Side-Chain Replacements in a Minibinder for a PurM-like Domain

The target was a PurM-like C-terminal domain-containing protein from unclassified Candidatus Bathyarchaeota.

Target sequence: MIKREGGKPGDVLAATGPFGLTAAAFKIILEGLEAPEGLRETLVESVYHPMARIVEGVALAESGAATSSIDSSDGLSVSLYDLSRSSGVGFRVEALPIPQEVAAYAEQHGLDPGDLALYGGEEYELVFTVAEGRLEDAREALAGVGCELLELGVATRETGIVIVKNGVKSPIEKRGWEHFVGA

Starting minibinder sequence: GKEEEKEYLKEIAKKLLKIIHNPESEEFKKIFEFYKKEYGLSKYEAKRETRAYLMSIMRELVELILQ

Modelled complex:
Amino acid sequence: MIKREGGKPGDVLAATGPFGLTAAAFKIILEGLEAPEGLRETLVESVYHPMARIVEGVALAESGAATSSIDSSDGLSVSLYDLSRSSGVGFRVEALPIPQEVAAYAEQHGLDPGDLALYGGEEYELVFTVAEGRLEDAREALAGVGCELLELGVATRETGIVIVKNGVKSPIEKRGWEHFVGA
Amino acid sequence: GKEEEKEYLKEIAKKLLKIIHNPESEEFKKIFEFYKKEYGLSKYEAKRETRAYLMSIMRELVELILQ
Repeated sequence: MIKREGGKPGDVLAATGPFGLTAAAFKIILEGLEAPEGLRETLVESVYHPMARIVEGVALAESGAATSSIDSSDGLSVSLYDLSRSSGVGFRVEALPIPQEVAAYAEQHGLDPGDLALYGGEEYELVFTVAEGRLEDAREALAGVGCELLELGVATRETGIVIVKNGVKSPIEKRGWEHFVGA
Repeated sequence: GKEEEKEYLKEIAKKLLKIIHNPESEEFKKIFEFYKKEYGLSKYEAKRETRAYLMSIMRELVELILQ
């Protein structure tokens, strides 16, 4: 298993899959914030998502390209903060891999799709850093086991975790899904 | 009634979800320590198994809520 410590400034921040499906699902199930039938089925099914990315983690480790890794079960924002603390780096997030279904659900309810992706949980992706210059090695390793590497951004020398939208930086908070779900 | 039962189940599910995402809770720790001791698991493995067990209960609750 790749350790949480070892990320370096300039590393590529990446993930094994998208985020937000389970956050949307629990809003439907627990808060009654409903979705149309086809969309509802896709979102709710994510609660039954497969377990951890063990095969992918082994492939990344064998490639030698990944410098740090953590699972996303506690939520993407929590994972980013834990990885940042363990490695002594910050992160600039330039893209959130948000499924089309999550974006559609968010639009329907006037929600921020980025909040669904950042502040949910029970998604069993890997969030990892890749040595600068080794991105294609990591991509090939994951492709070899049927997984697409999704780029999120870069590790930075300055600590702190920010997201860039339309050229504007804003901080990412450390929040689990509890803060996302209402009272 | 059936609607009142579903609201009760939703409240239980919300509490369970908080436990799942809070490894420091006493409920989580009890199961975590059980897996570490009885199965000789690492911290990572015990956390993973604890979460998987609690999510299996969550899935049962979800099925009842959605009936």

All structures and binding outcomes described here were computed, and none was measured.

The replacement L17E was predicted to destabilize the complex relative to the starting design, which served as the parent sequence until a variant surpassed it. Leu17, in the binder's first helix, had rested against the target's Phe26, whereas the glutamate variant could not be docked reliably. A carboxylate is costly to strip of water and probably made a poor partner for the aromatic ring.

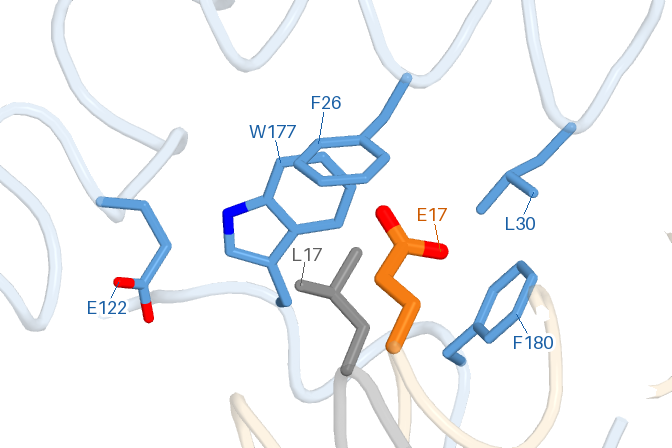
L17E near target Phe26 and Trp177, with the old side chain in gray, the new one in orange and target residues in blue. The close-ups each come from a single predicted structure, whose polar contacts are dashed; only those that persist from model to model count as bonds in the text.

With K18R/M55L, predicted binding was reduced. Binder Lys18 had made no lasting contact, while Met55, in the third helix, had lain against target Glu122. No dependable binding arrangement emerged. Branched leucine may have fitted less well than flexible methionine, but the two replacements were not assessed separately.

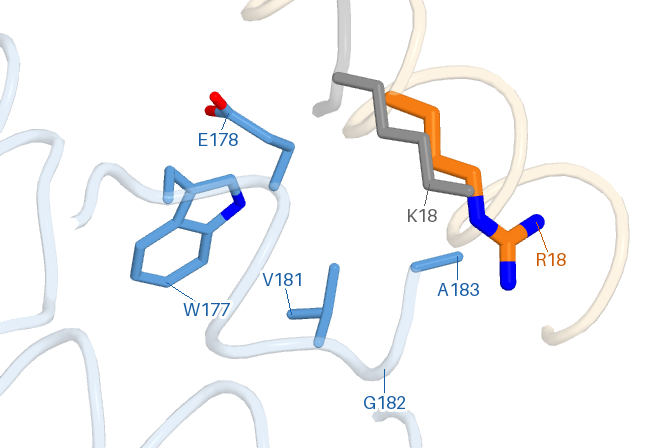
K18R with target Trp177, Glu178 and Val181.

K18F/R59W left predicted binding essentially unchanged. The binder's new Phe18 reached target Glu178. Trp59 preserved the hydrogen bond that arginine had donated to the target backbone at Val47, but leaned on His49 and Pro50 in place of Tyr48. The added aromatic surface brought no net benefit, and the parent sequence was retained.

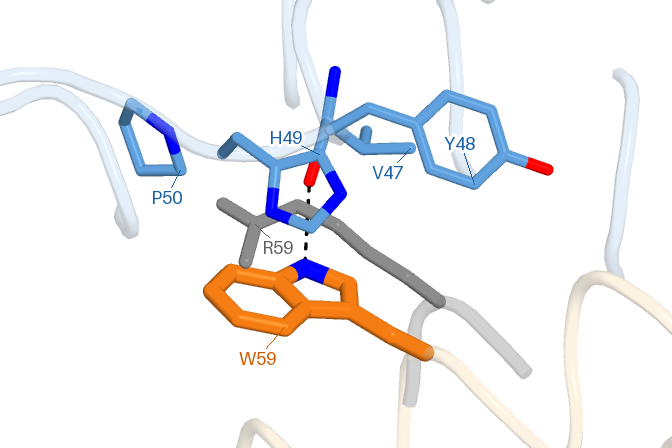
R59W beside target Val47, Tyr48, His49 and Pro50.

The predicted effect of R51E was about neutral. Arg51, in the binder's third helix, had formed salt bridges with target Asp74 and Glu122 and had both touched Ser73 and hydrogen-bonded to its backbone. Glutamate gave up all of this and put a negative charge near Asp74. The contacts did not explain why the reversal was tolerated, though arginine may have contributed less than its interactions suggested. The replacement was not kept.

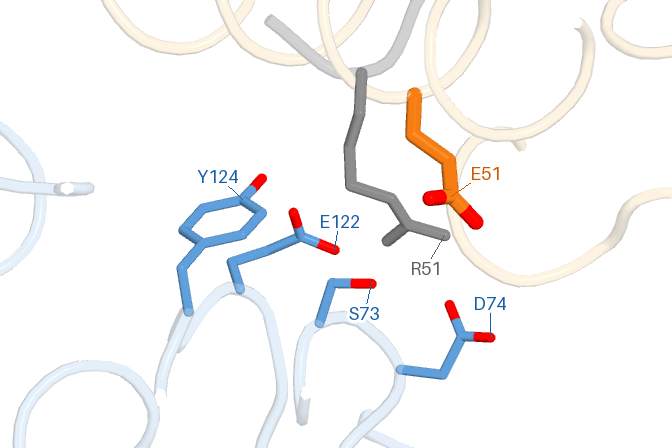
R51E facing target Ser73, Asp74 and Glu122.

Y44V was expected to bind about as well as the parent sequence, which stayed in place. Tyr44, in the binder's third helix, had only grazed target Asp71, and the shorter valine made no persistent contact. The hydrogen bond from binder Arg51 to the target's Ser73 backbone also disappeared. Neither interaction seemed to matter much in this background.

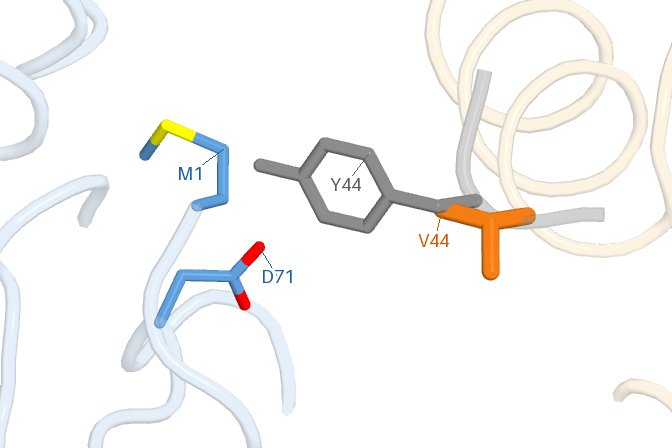
Y44V near target Met1 and Asp71.

K14Y/K47P was inferior by the score. Binder Lys14 had lain against target Leu30, and Lys47 had formed a salt bridge with target Asp74, despite sitting near the like-charged Arg4. The variant's position on the target was uncertain. Proline removed a charge and would tend to distort the third helix, a plausible cause, although the bulky tyrosine may have shared responsibility.

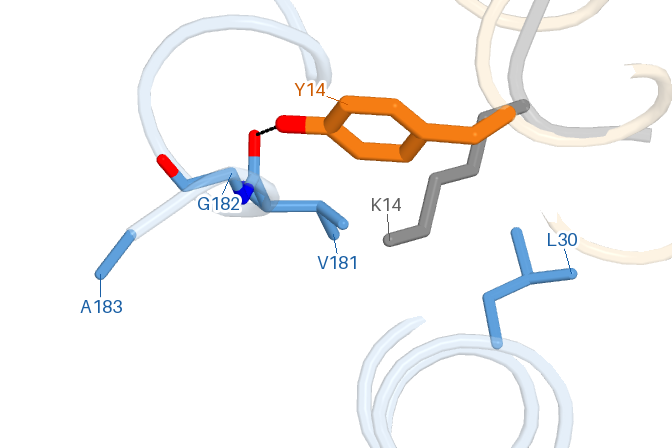
K14Y with target Leu30 and Val181.

H21Q/R51K was predicted to stabilize the complex greatly and became the parent sequence. Binder Gln21 stayed against target Glu122 and Trp177, without the hydrogen bonds that histidine had made to both. Lys51 kept the contact with target Ser73 and the salt bridges to Asp74 and Glu122, but lacked arginine's backbone hydrogen bond. A gain accompanied by lost hydrogen bonds was not explained by the contacts alone. Perhaps the slimmer side chains fitted better around Glu122, which both touched, but this variant could not divide the credit.

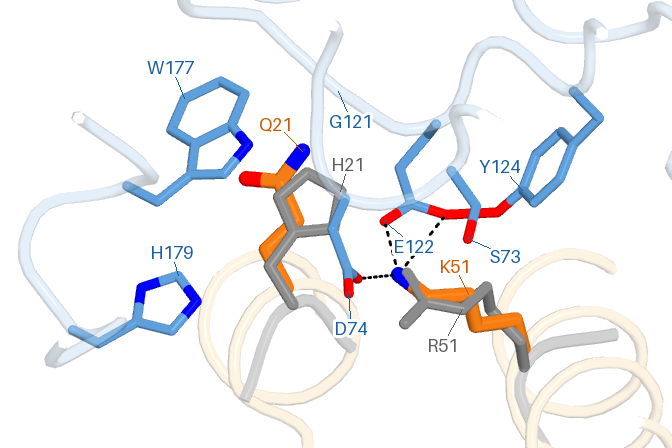
H21Q/R51K among target Ser73, Asp74, Glu122 and Trp177.

For K18L/R59K, predicted binding was much the same, and neither replacement was carried forward. In the new parent sequence, Lys18 had formed a salt bridge with target Glu178, which leucine traded for a nonpolar contact with Val181. Binder Lys59 remained against target Tyr48 and hydrogen-bonded to that residue's backbone instead of Val47's. Arginine, tryptophan and lysine had thus all supplied a donor to this stretch of main chain.

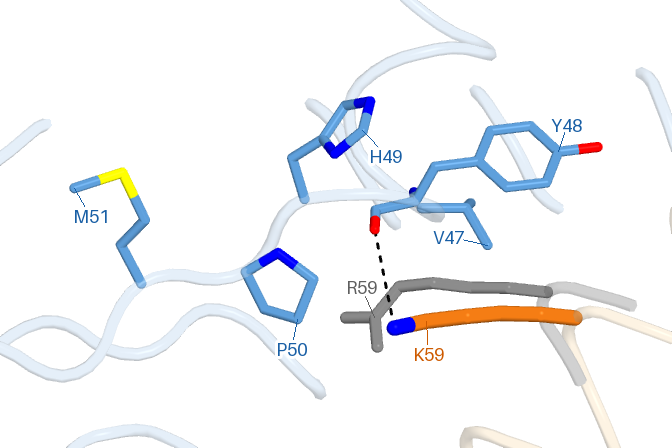
R59K alongside target Val47 and Tyr48.

Q21F/M55Q was expected to be a far weaker binder. Both original binder residues had touched target Glu122, and Gln21 had also met Trp177. The variant yielded no trustworthy model of the complex. A rigid phenyl ring may have crowded this acidic site, or a polar amide may have been a poor substitute for methionine, and the pairing left both possibilities open.

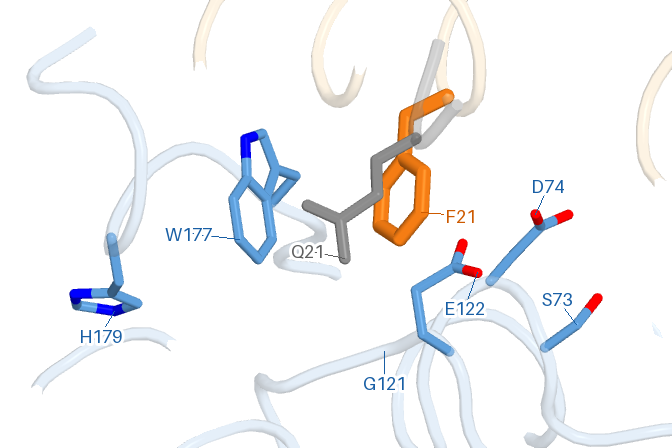
Q21F near target Asp74, Glu122 and Trp177.

The predicted effect of L17D/N22Q was strongly negative. Binder Leu17 had by then been in contact with both Phe26 and Trp177 of the target, while Asn22, in a loop, had no regular partner. The binding mode could no longer be established. Since L17E had been unfavorable by itself, another carboxylate beside these aromatic rings was the likelier cause.

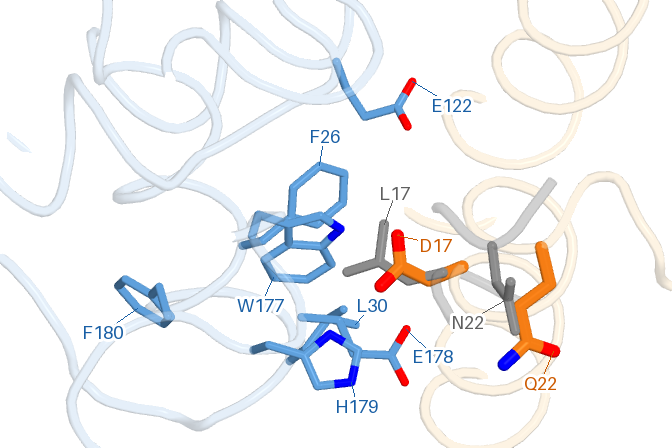
L17D/N22Q with target Phe26, Trp177 and Glu178.

Predicted binding fell sharply with K47Q/I65V. Glutamine could not reproduce the salt bridge between binder Lys47 and target Asp74, and valine offered one carbon fewer where binder Ile65 had met target Ile29. The variant lacked a convincing bound arrangement. Both variants that removed Lys47 had fared poorly, consistent with a useful charge there, but each carried a second replacement.

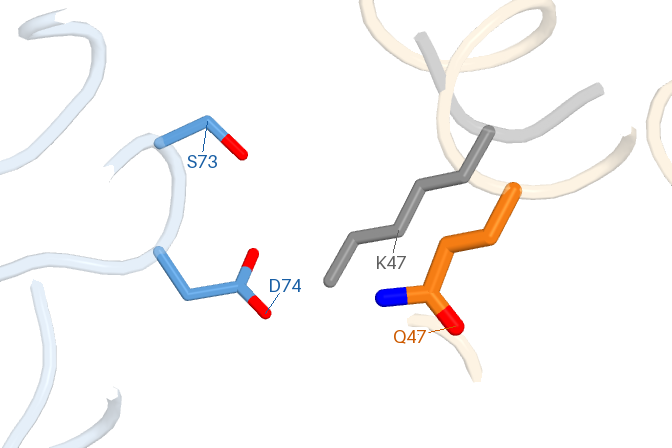
K47Q beside target Ser73 and Asp74.

V62F improved predicted binding and was adopted into the parent sequence. Val62, late in the binder's third helix, had reached only target Ile29. Phenylalanine spread across Phe26, Ile29, Leu30, Val47 and Tyr48. Binder Leu66 also gained contact with Ile29, while Met58 lost its contact with Phe26. The large ring apparently filled a hydrophobic hollow that valine had left mostly vacant.

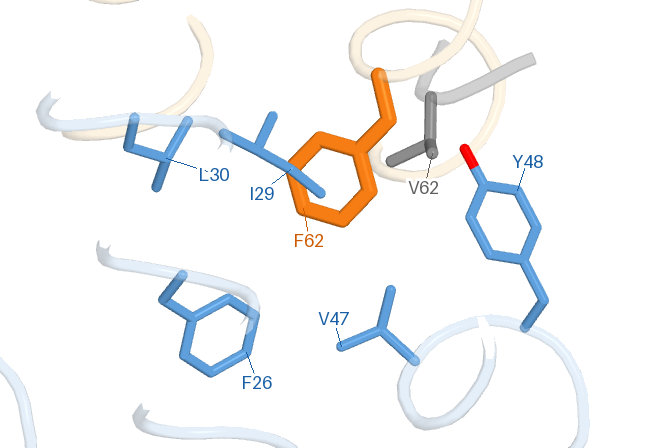
V62F among target Phe26, Ile29, Leu30, Val47 and Tyr48.

The reversion K51R was predicted to destabilize the complex severely. Arginine touched target Ser73 and formed salt bridges with Asp74 and Glu122 just as lysine had, but binder Ile20 lost contact with Glu122. So small a difference in contacts hardly accounted for the outcome, although the broad guanidinium group may have disturbed the local fit. This single replacement showed that lysine was preferred in this background. Together with the neutral R51E result, it suggested that positive charge alone was not enough.

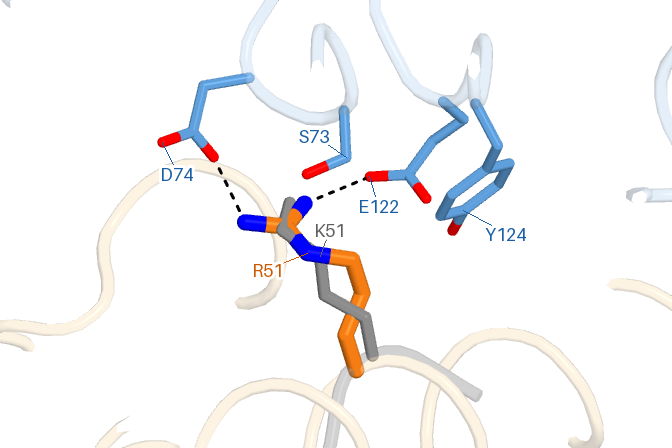
K51R with target Ser73, Asp74, Glu122 and Tyr124.

M55N/L66W was markedly inferior by the score. Binder Asn55 hydrogen-bonded to target Glu122 and Tyr124, and Trp66 extended beyond Ile29 to the target's Arg40 and Val44. Elsewhere, binder Lys10 came away from target Leu30, Arg59 lost its hydrogen bond to the Val47 backbone, and Glu63 no longer nestled against Tyr48. The new contacts may have come at the price of shifting the binder, though which replacement was responsible remained unknown.

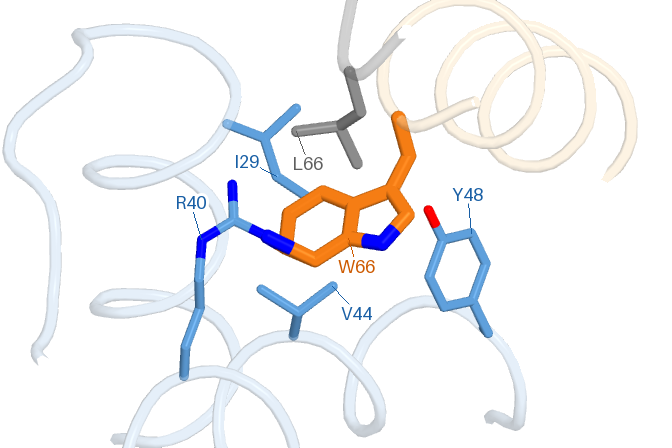
L66W near target Ile29, Arg40 and Val44.

K18V/F62L was expected to be a weaker binder. Binder Val18 touched target Glu178, as lysine had in this parent sequence. Leu62 retained target Ile29 and Tyr48 but gave up Phe26, Leu30 and Val47. New contacts from binder Ala13 to target Leu30, and from Gln21 to Gly121 and Trp177, did not compensate. Poorer filling of the hydrophobic hollow was the likelier explanation, given the earlier advantage of phenylalanine over valine.

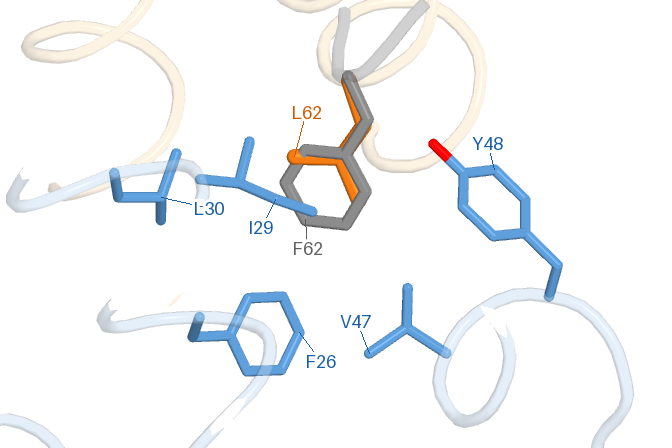
F62L with target Phe26, Ile29, Leu30, Val47 and Tyr48.

With R48M/E63D, the predicted effect was positive, and both replacements were kept. Arg48, in the binder's third helix, had merely brushed target Ala52 and Ile54, whereas methionine settled against Asp71. Binder Asp63 preserved glutamate's hydrogen bond to target Tyr48 while losing the accompanying packing. Binder Tyr44 also closed on Asp71, Lys47 gained a salt bridge to it, and Gln21 gained contact with Glu122. A closer fit around Asp71 may have produced the improvement, but neither replacement was examined alone.

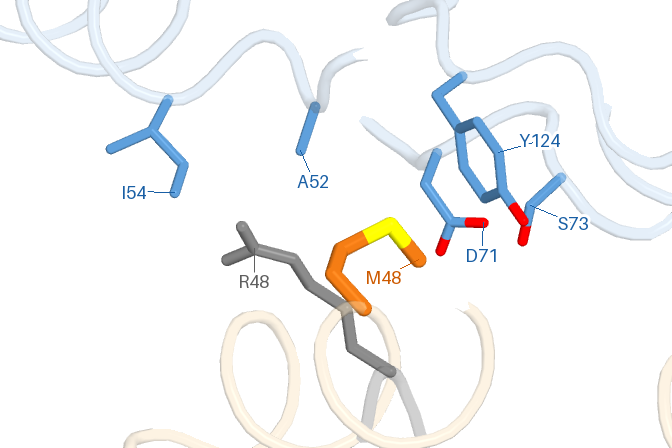
R48M near target Ala52, Ile54 and Asp71.

The best design overall therefore carried H21Q/R48M/R51K/V62F/E63D. It was predicted to bind far better than the starting design, and its interface was modelled with confidence.

Final minibinder sequence: GKEEEKEYLKEIAKKLLKIIQNPESEEFKKIFEFYKKEYGLSKYEAKMETKAYLMSIMRELFDLILQ

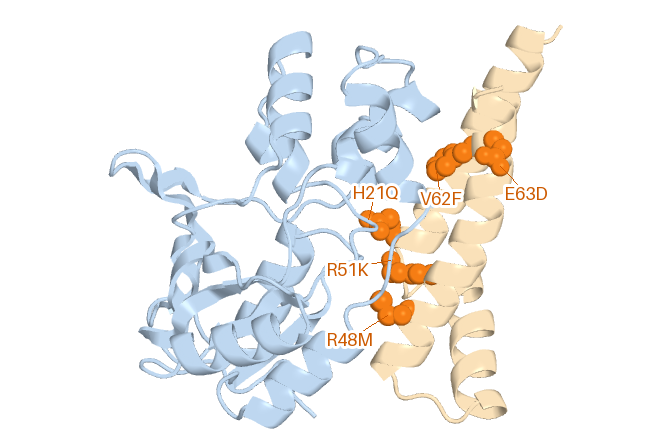
The final complex, with the target in pale blue, the binder in pale orange and side chains that differ from the start as orange spheres.

The predictions favored a binder that served two kinds of target surface. On the hydrophobic patch of Phe26, Ile29, Leu30, Val47 and Tyr48, they favored a large aromatic side chain, phenylalanine, at binder position 62. Leucine at position 17 covered target Phe26 and Trp177, while binder Ile65 and Leu66 covered Ile29. At the edge, the target backbone around Val47 accepted several donors from position 59, and Tyr48 hydrogen-bonded to an acidic residue at position 63.

At the acidic patch of target Asp71, Asp74 and Glu122, the predictions favored lysine specifically at binder position 51. Less certain, because they rested on paired replacements, were lysine at 47, methionine at 48 and 55, and glutamine at 21, which in the final model hydrogen-bonded to Glu122 and the Ser73 backbone. The clearest things to avoid were a carboxylate at position 17, arginine in place of Lys51 and a smaller side chain at 62. Every variant that removed Lys47 or Met55 was also disfavored, and additional contacts did not by themselves ensure better predicted binding.